The target is the ribosomal processing cysteine protease Prp from Thermoactinomycetaceae: MIQVTITRDSQGRLERVVMDGHADFGEYGRDIVCAAVSGVAIGLANATEKLLGVRIHGDADEVSGGHLECQLPKGLAPDVEERVRLLMEAMATSLQSIADEYRSFVKVTENTL

The starting binder is a minibinder of 84 residues: SNSENLGGYTEEEIIRLLRPLITELAKAYVAAEGEISEEAFREALDDYVDTFARKLGLSEEAKRELADKILRIFRRLVRELRAQ

Modelled complex:
């Protein structure tokens, strides 16, 4: 089971996305769902750095392929922050869509700061 | 065969799974109103496909074909969003 934790501020805006684990072995569709979830999270974190010059993920998040944390950095200019939040919302919405269809492989939990 | 090239899955199964992200990136591109180039979004899509293909063990040929298809879907969605 891949666990996705989405954290929002008091205004409902994205602050953090944490992903842990991978799908249980031996189930049909496990590898493609794991690949899709990894692609969304890692791909968008890398893309945020390339597109906006903003790093939202840690350097060692890919060691096992089992943990990734993306965090909205402090001190961004307001227009840059808005764009980073837009891409983080794209990540969160995409992850939720996968979880809604593949409930046995992905669980999304939402927290408010 | 196409199934073997795509890690044992059909192209339709893969595209169905990837469509939510492509849709959200198309929305982000339209919302940016030219402040972020299409080329930058293509690079983001390429990185996404690279990560997905690596995890699934796709060949370089299958990865390239998937990336081309995803870019065409992205561009179509951008056109549809702008027509609204």
């Amino acid at each position: 089971m891949i666990q996705v934790t989405i954290t929002r501020d008091s205004q409902g805006r994205l602050e953090r996305v944490v992903m842990d684990g991978h799908a249980d072995f031996g189930e049909y569709g496990r590898d493609i769902v794991c690949a899709a979830v990894s692609g969304v999270a890692i791909g968008l974190a890398n893309a945020t750095e390339k597109l906006l010059g903003v790093r939202i993920h840690g350097d060692a998040d890919e060691v096992s392929g089992g943990h990734l944390e993306c965090q909205l950095p402090k001190g961004l200019a307001p227009d840059v922050e808005e764009r980073v939040r837009l891409l983080m919302e794209a990540m969160a919405t995409s992850l939720q869509s996968i979880a809604d269809e593949y409930r046995s492989f992905v669980k999304v939990t939402e927290n408010t700061l | 065969s196409n199934s073997e090239n795509l890690g044992g899955y059909t192209e339709e199964e893969i595209i169905r799974l990837l469509r939510p992200l492509i849709t959200e990136l198309a929305k982000a591109y339209v919302a940016a109103e030219g402040e972020i180039s299409e080329e930058a979004f293509r690079e983001a899509l390429d990185d996404y496909v690279d990560t997905f293909a690596r995890k699934l063990g796709l060949s370089e040929e299958a990865k390239r074909e998937l990336a081309d298809k995803i870019l065409r879907i992205f561009r179509r969605l951008v056109r549809e969003l702008r027509a609204q």

The site is mostly helical. One stretch of the target runs from D31 to L52, passing I32, A35, A36, G39, V40 and L44, and another runs from R83 to E101, passing L86, L87, A90 and S94. The binder lays its second and third helices across them, while a loop carrying its Y9 reaches target D31. All structures here are models, and whether a mutation strengthens, weakens or preserves binding is decided by computation, without measurement. Each round mutates the best binder so far, called the reference, and is compared with it.

The first round changes L to K at position 21, in the binder's second helix, and the result is predicted to be a far poorer binder. The leucine sits against target V40, L44 and S94, whereas with lysine the model finds no reliable way to dock. Burying a charge in this largely hydrophobic patch is probably too costly. The starting design remains the reference.

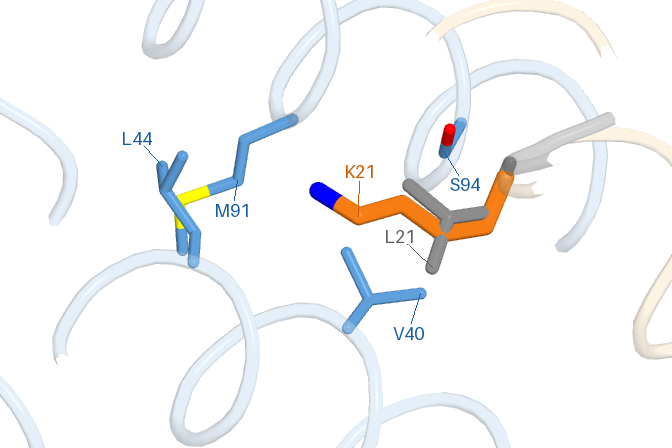
L to K at position 21, by target V40, L44, M91 and S94, with the old side chain gray, the new one orange and target residues blue. Each close-up shows one of several predicted models, with close polar atoms joined by dashes; the text goes by what most predictions agree on, which may be fewer bonds.

The next round introduces Y to H at position 9, P to T at 20, E to M at 24 and L to K at 56, which together decrease predicted affinity. Binder H9 keeps only target I32, giving up tyrosine's wider contacts and hydrogen bond to D31. Binder K56 trades hydrophobic packing for a salt bridge to that aspartate, T20 shifts from target S97 to T93 and S94, and M24 loses target T93. No single mutation can be blamed, and none is kept.

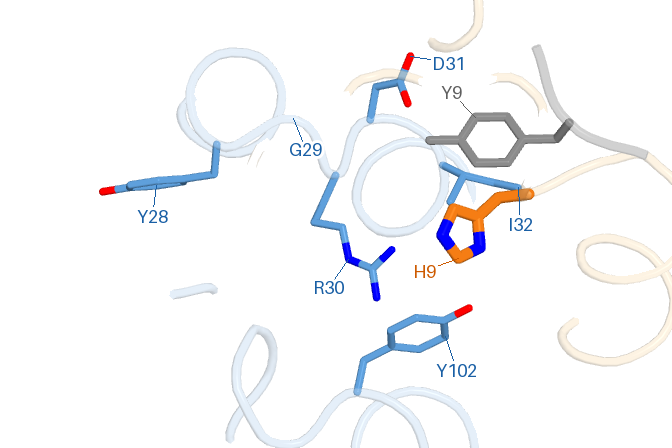
Y to H at position 9, near target Y28, G29, D31 and I32.

As a result of A to I at position 28, predicted affinity is gained. The alanine, on the second helix, reaches only target L86, while isoleucine reaches both L86 and L87. A larger branched side chain plausibly covers this pair of leucines better, even though binder A40 loses touch with target L51. This becomes the reference.

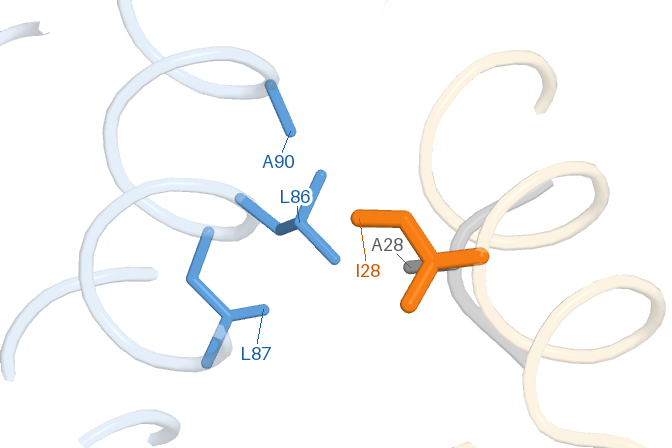
A to I at position 28, beside target L86, L87 and A90.

Our calculations indicate that E to M at position 13, L to V at 21, I to V at 28 and F to T at 52 together strongly disfavor complex formation. Binder M13 picks up target I32, but the other three side chains shrink. Binder V21 stops packing against target S94, V28 loses target L87, and T52 gives up target I32, A35 and A36. Binder Y9 also loses its hydrogen bond to target D31. Thinner packing in several places is the likely cause, and the set is dropped.

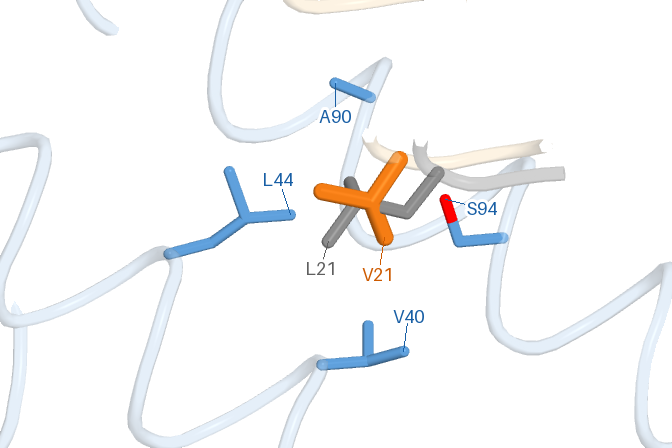
L to V at position 21, with target V40, L44, A90 and S94.

With F to M at position 52 alone, the design is likely a poorer binder. Phenylalanine, on the third helix, spans target I32, A35 and A36, but methionine reaches only the alanines. Other contacts shift both ways. The broad ring seems to suit this surface better than a slim, flexible chain, and it stays.

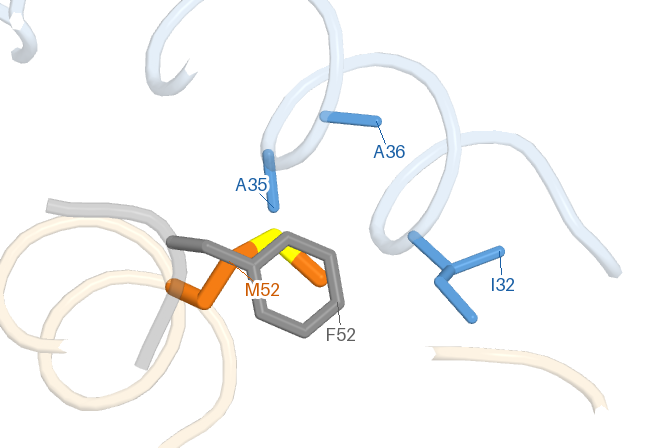
F to M at position 52, against target I32, A35 and A36.

Introducing A to E at position 31 leaves predicted affinity essentially unchanged. Neither side chain at this second-helix position makes lasting contact with the target, which probably explains the indifference. The reference keeps its alanine.

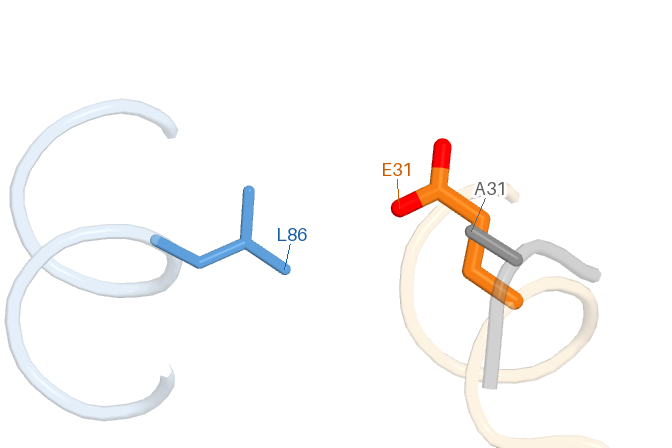
A to E at position 31, near target L86.

After Y to E at position 9, L to V at 21, E to D at 35 and Y to A at 48, much predicted affinity is lost. Binder E9 has none of tyrosine's contacts, and its charge may be unwelcome near target D31. Binder V21 holds only target V40, D35 keeps the salt bridge to target R83, and A48 just grazes target G39 and G43. The individual costs cannot be separated, and all four are discarded.

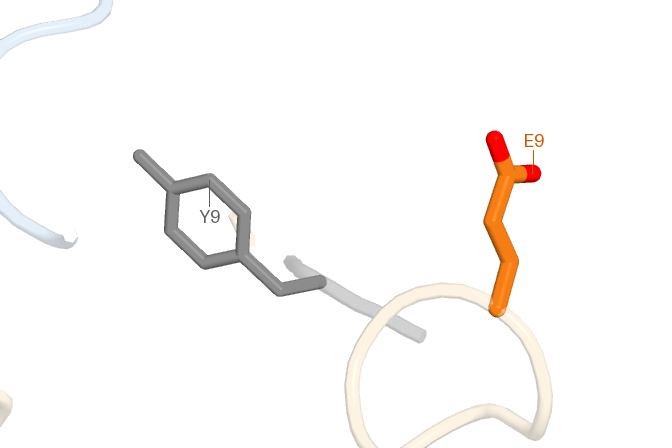
Y to E at position 9, with the old binder laid onto the new pose and no target residue close enough to draw.

The calculations indicate that Y to G at position 48 favors complex formation. This third-helix tyrosine lies against target G39 and V40, while glycine only skims G39 and G43. Yet contacts appear elsewhere: binder L25 meets target L44, D47 hydrogen bonds to target N46, and a backbone hydrogen bond to target S94 passes from binder L21 to P20. Removing the ring may let the helices settle more comfortably, although the previous round shows that a small residue here cannot rescue every design. The glycine joins the reference.

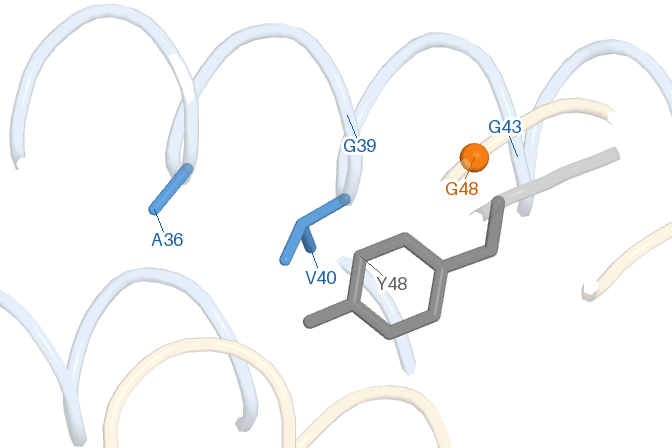
Y to G at position 48, facing target A36, G39, V40 and G43.

Changing L to V at position 56 likely gives a poorer binder. The leucine, on the third helix, rests on target D31 and I32. Valine makes only glancing contacts in the area, and binder L17 loses target I98. The shorter side chain apparently lacks the reach, so leucine stays.

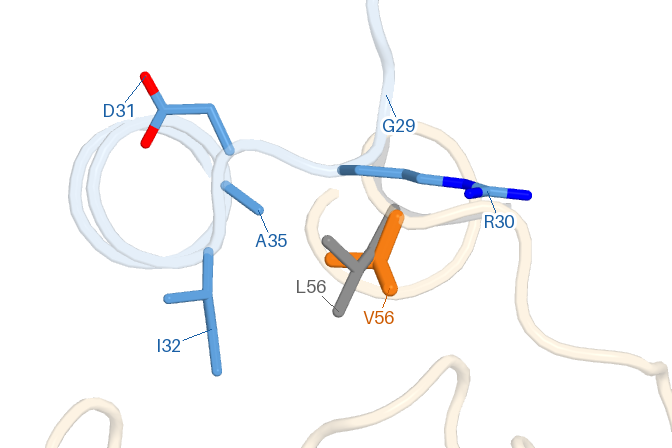
L to V at position 56, near target G29, D31, I32 and A35.

Introducing L to M at position 21 and A to V at 44 increases predicted affinity. Binder M21 keeps target V40 and L44 and restores a backbone hydrogen bond to S94. On the third helix, binder V44 extends alanine's contact with target A47 to K50 and L51. Both offer nonpolar side chains to nonpolar surface, including the stalk of that lysine. Either could be responsible, and both are carried forward.

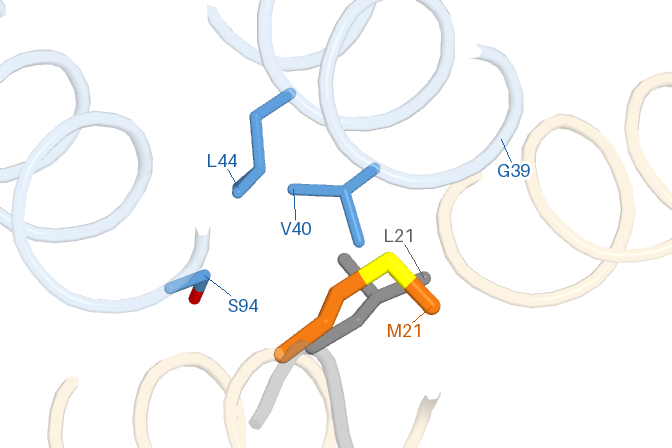
L to M at position 21, among target G39, V40, L44 and S94.

With Y to V at position 9, I to K at 14, R to I at 16 and I to W at 36, predicted affinity is neither gained nor lost. Binder V9 retains only target I32, I16 forfeits the salt bridge to target E101, and K14 stays marginal. Meanwhile the loop residue W36 adds target L52 and R83, plus a hydrogen bond to the backbone of L51. Gains at one end of the interface may offset losses at the other. The reference is unchanged.

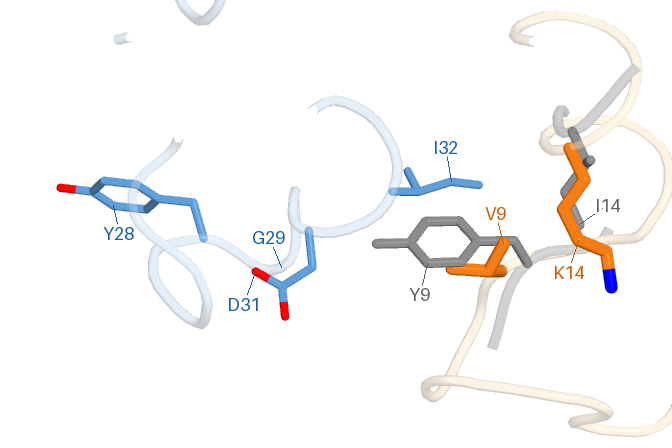
Y to V at position 9 and I to K at 14, with target Y28, G29, D31 and I32.

Our calculations indicate that E to N at position 24 with I to A at 28 disfavors complex formation. Binder N24 replaces packing against target T93 with hydrogen bonds to T93 and S94, while A28 loses target L86 and scarcely reaches L87. Since this reverses an earlier gain, the alanine is the natural suspect. Neither is kept.

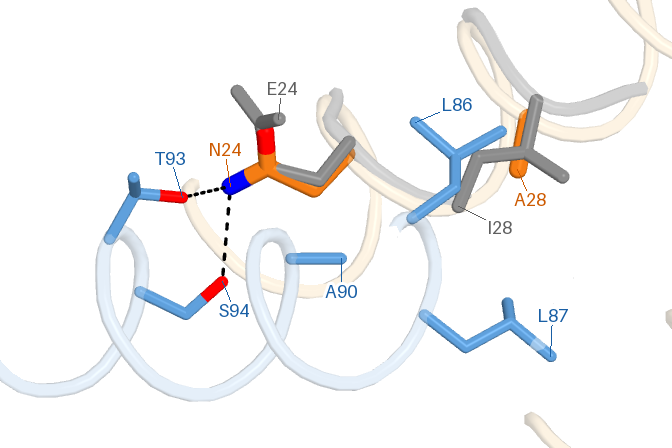
E to N at position 24 and I to A at 28, along target L86, L87, A90, T93 and S94.

A to L at position 32 with F to M at 52 gives a binder likely on par with the reference. Binder M52 again loses target I32, but L32, on the second helix, now leans on target R83, where alanine had no stable contact. Because the methionine was unfavorable alone in an earlier reference, the leucine may be compensating. The pair is set aside.

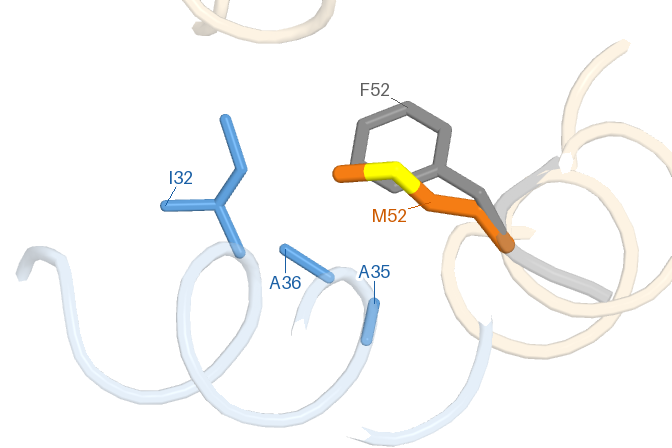
F to M at position 52, with target I32, A35 and A36.

Introducing L to H at position 17 decreases predicted affinity. This second-helix leucine nestles among target I32, A36, I98 and Y102. Histidine gains V33 and a hydrogen bond to Y102 but loses I98. One hydrogen bond probably cannot repay the burial of a polar ring in so hydrophobic a pocket, and leucine stays.

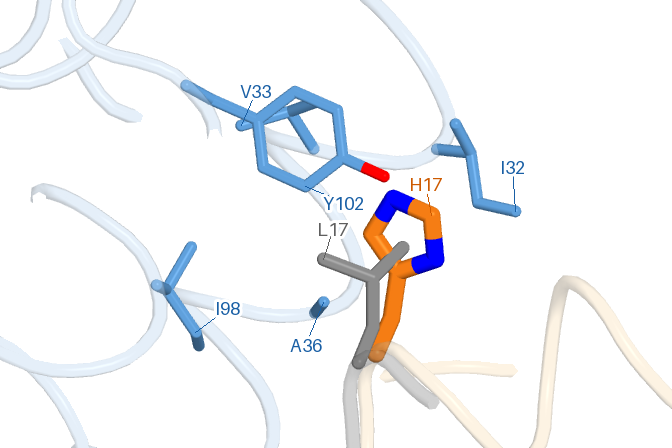
L to H at position 17, among target I32, V33, A36, I98 and Y102.

As a result of A to E at position 31, A to L at 32, T to I at 51 and K to R at 63, predicted affinity is gained. Binder L32 again meets target R83, and I51, on the third helix, covers target S38, G39 and I42 as threonine did, but with more hydrocarbon. Binder E31 only brushes target L86, R63 stays off the interface, and D47 loses its salt bridge to target K50. The two hydrophobic replacements are plausible contributors, though neither is tested alone. All four enter the reference.

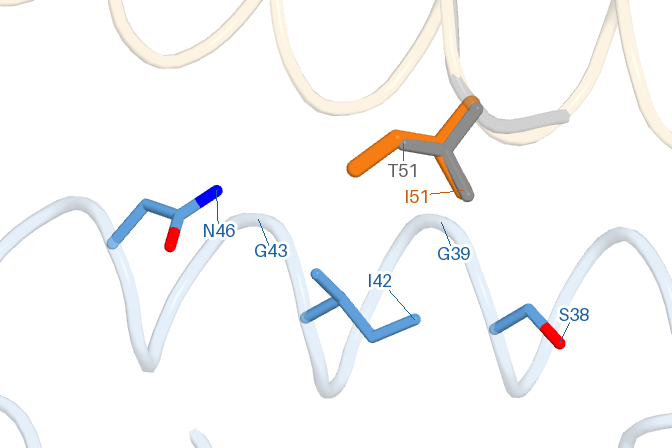
T to I at position 51, over target S38, G39, I42, G43 and N46.

The calculations indicate that D to W at position 47 disfavors complex formation. The third-helix aspartate hydrogen bonds to target N46 and lies against K50. Tryptophan touches both but loses that bond, and a new salt bridge from binder E43 to target K50 apparently does not compensate. This polar patch seems to prefer the aspartate, which is retained.

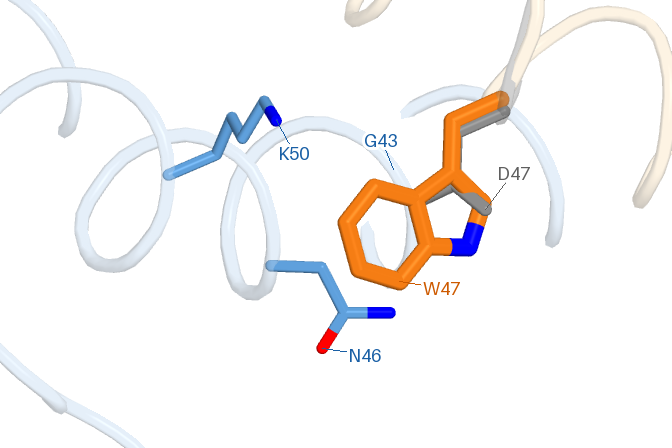
D to W at position 47, beside target G43, N46 and K50.

E to N at position 24, now alone, is likely on par with the reference and is not adopted. Asparagine keeps target A90, loses T93 and hydrogen bonds to S94, while binder M21 loses its own bond to that serine. This apparently even trade further implicates the alanine at 28 in the earlier pairing.

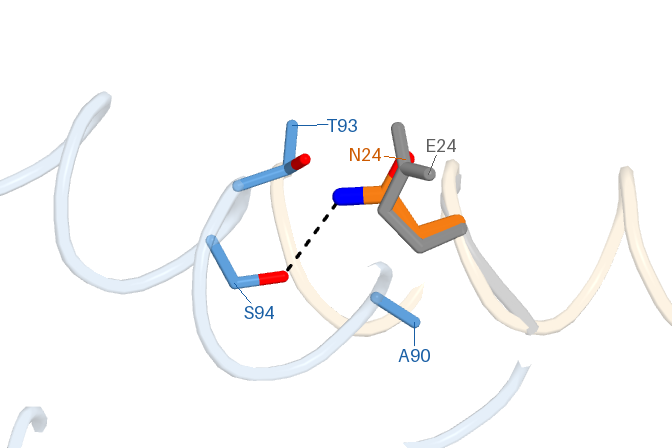
E to N at position 24, near target A90, T93 and S94.

Introducing P to L at position 20 and I to Y at 28 decreases predicted affinity. Binder Y28 keeps target L86 and L87 and adds a hydrogen bond to the backbone of R83. Binder L20 moves from target S94 toward I98, and the backbone hydrogen bonds from positions 20 and 21 to that serine both vanish. The bulkier pair may displace the second helix, though either could be at fault. Both are dropped.

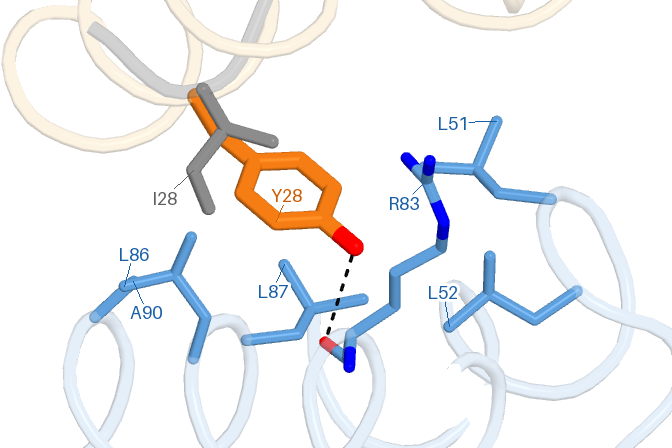
I to Y at position 28, with target L51, L52, R83, L86, L87 and A90.

The best design carries M21, I28, E31, L32, V44, G48, I51 and R63. It is predicted to bind far better than the start, with a confidently modelled interface: SNSENLGGYTEEEIIRLLRPMITELAKIYVELEGEISEEAFREVLDDGVDIFARKLGLSEEARRELADKILRIFRRLVRELRAQ

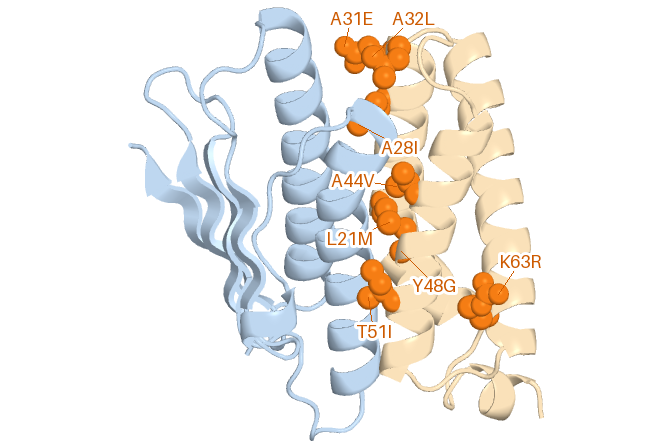
The whole final complex, target in pale blue and binder in pale orange, with side chains that differ from the start as orange spheres.

For this target, the predictions favor well-fitted hydrophobic side chains along two binder helices. On the second, that means leucine at 17 for target I32, A36, I98 and Y102, a long nonpolar residue at 21 for target V40 and L44, and isoleucine at 28 for target L86 and L87. On the third, it means phenylalanine at 52 and leucine at 56 around target I32 and A35, with glycine preferred to tyrosine at 48, opposite target G39. Binder L32, V44 and I51 fit the same pattern, though their support comes only from combinations.

Polar contacts complete the modelled interface: binder D47 with target N46 and, with less direct evidence, binder Y9, R16 and E35 with target D31, E101 and R83. Binder positions 24 and 31 tolerate the polar replacements tried alone. The predictions argue against lysine at 21, histidine at 17, tryptophan at 47, and trimming the side chains at 28, 52 or 56. An extra hydrogen bond or salt bridge is no assurance of a gain when it costs hydrophobic packing.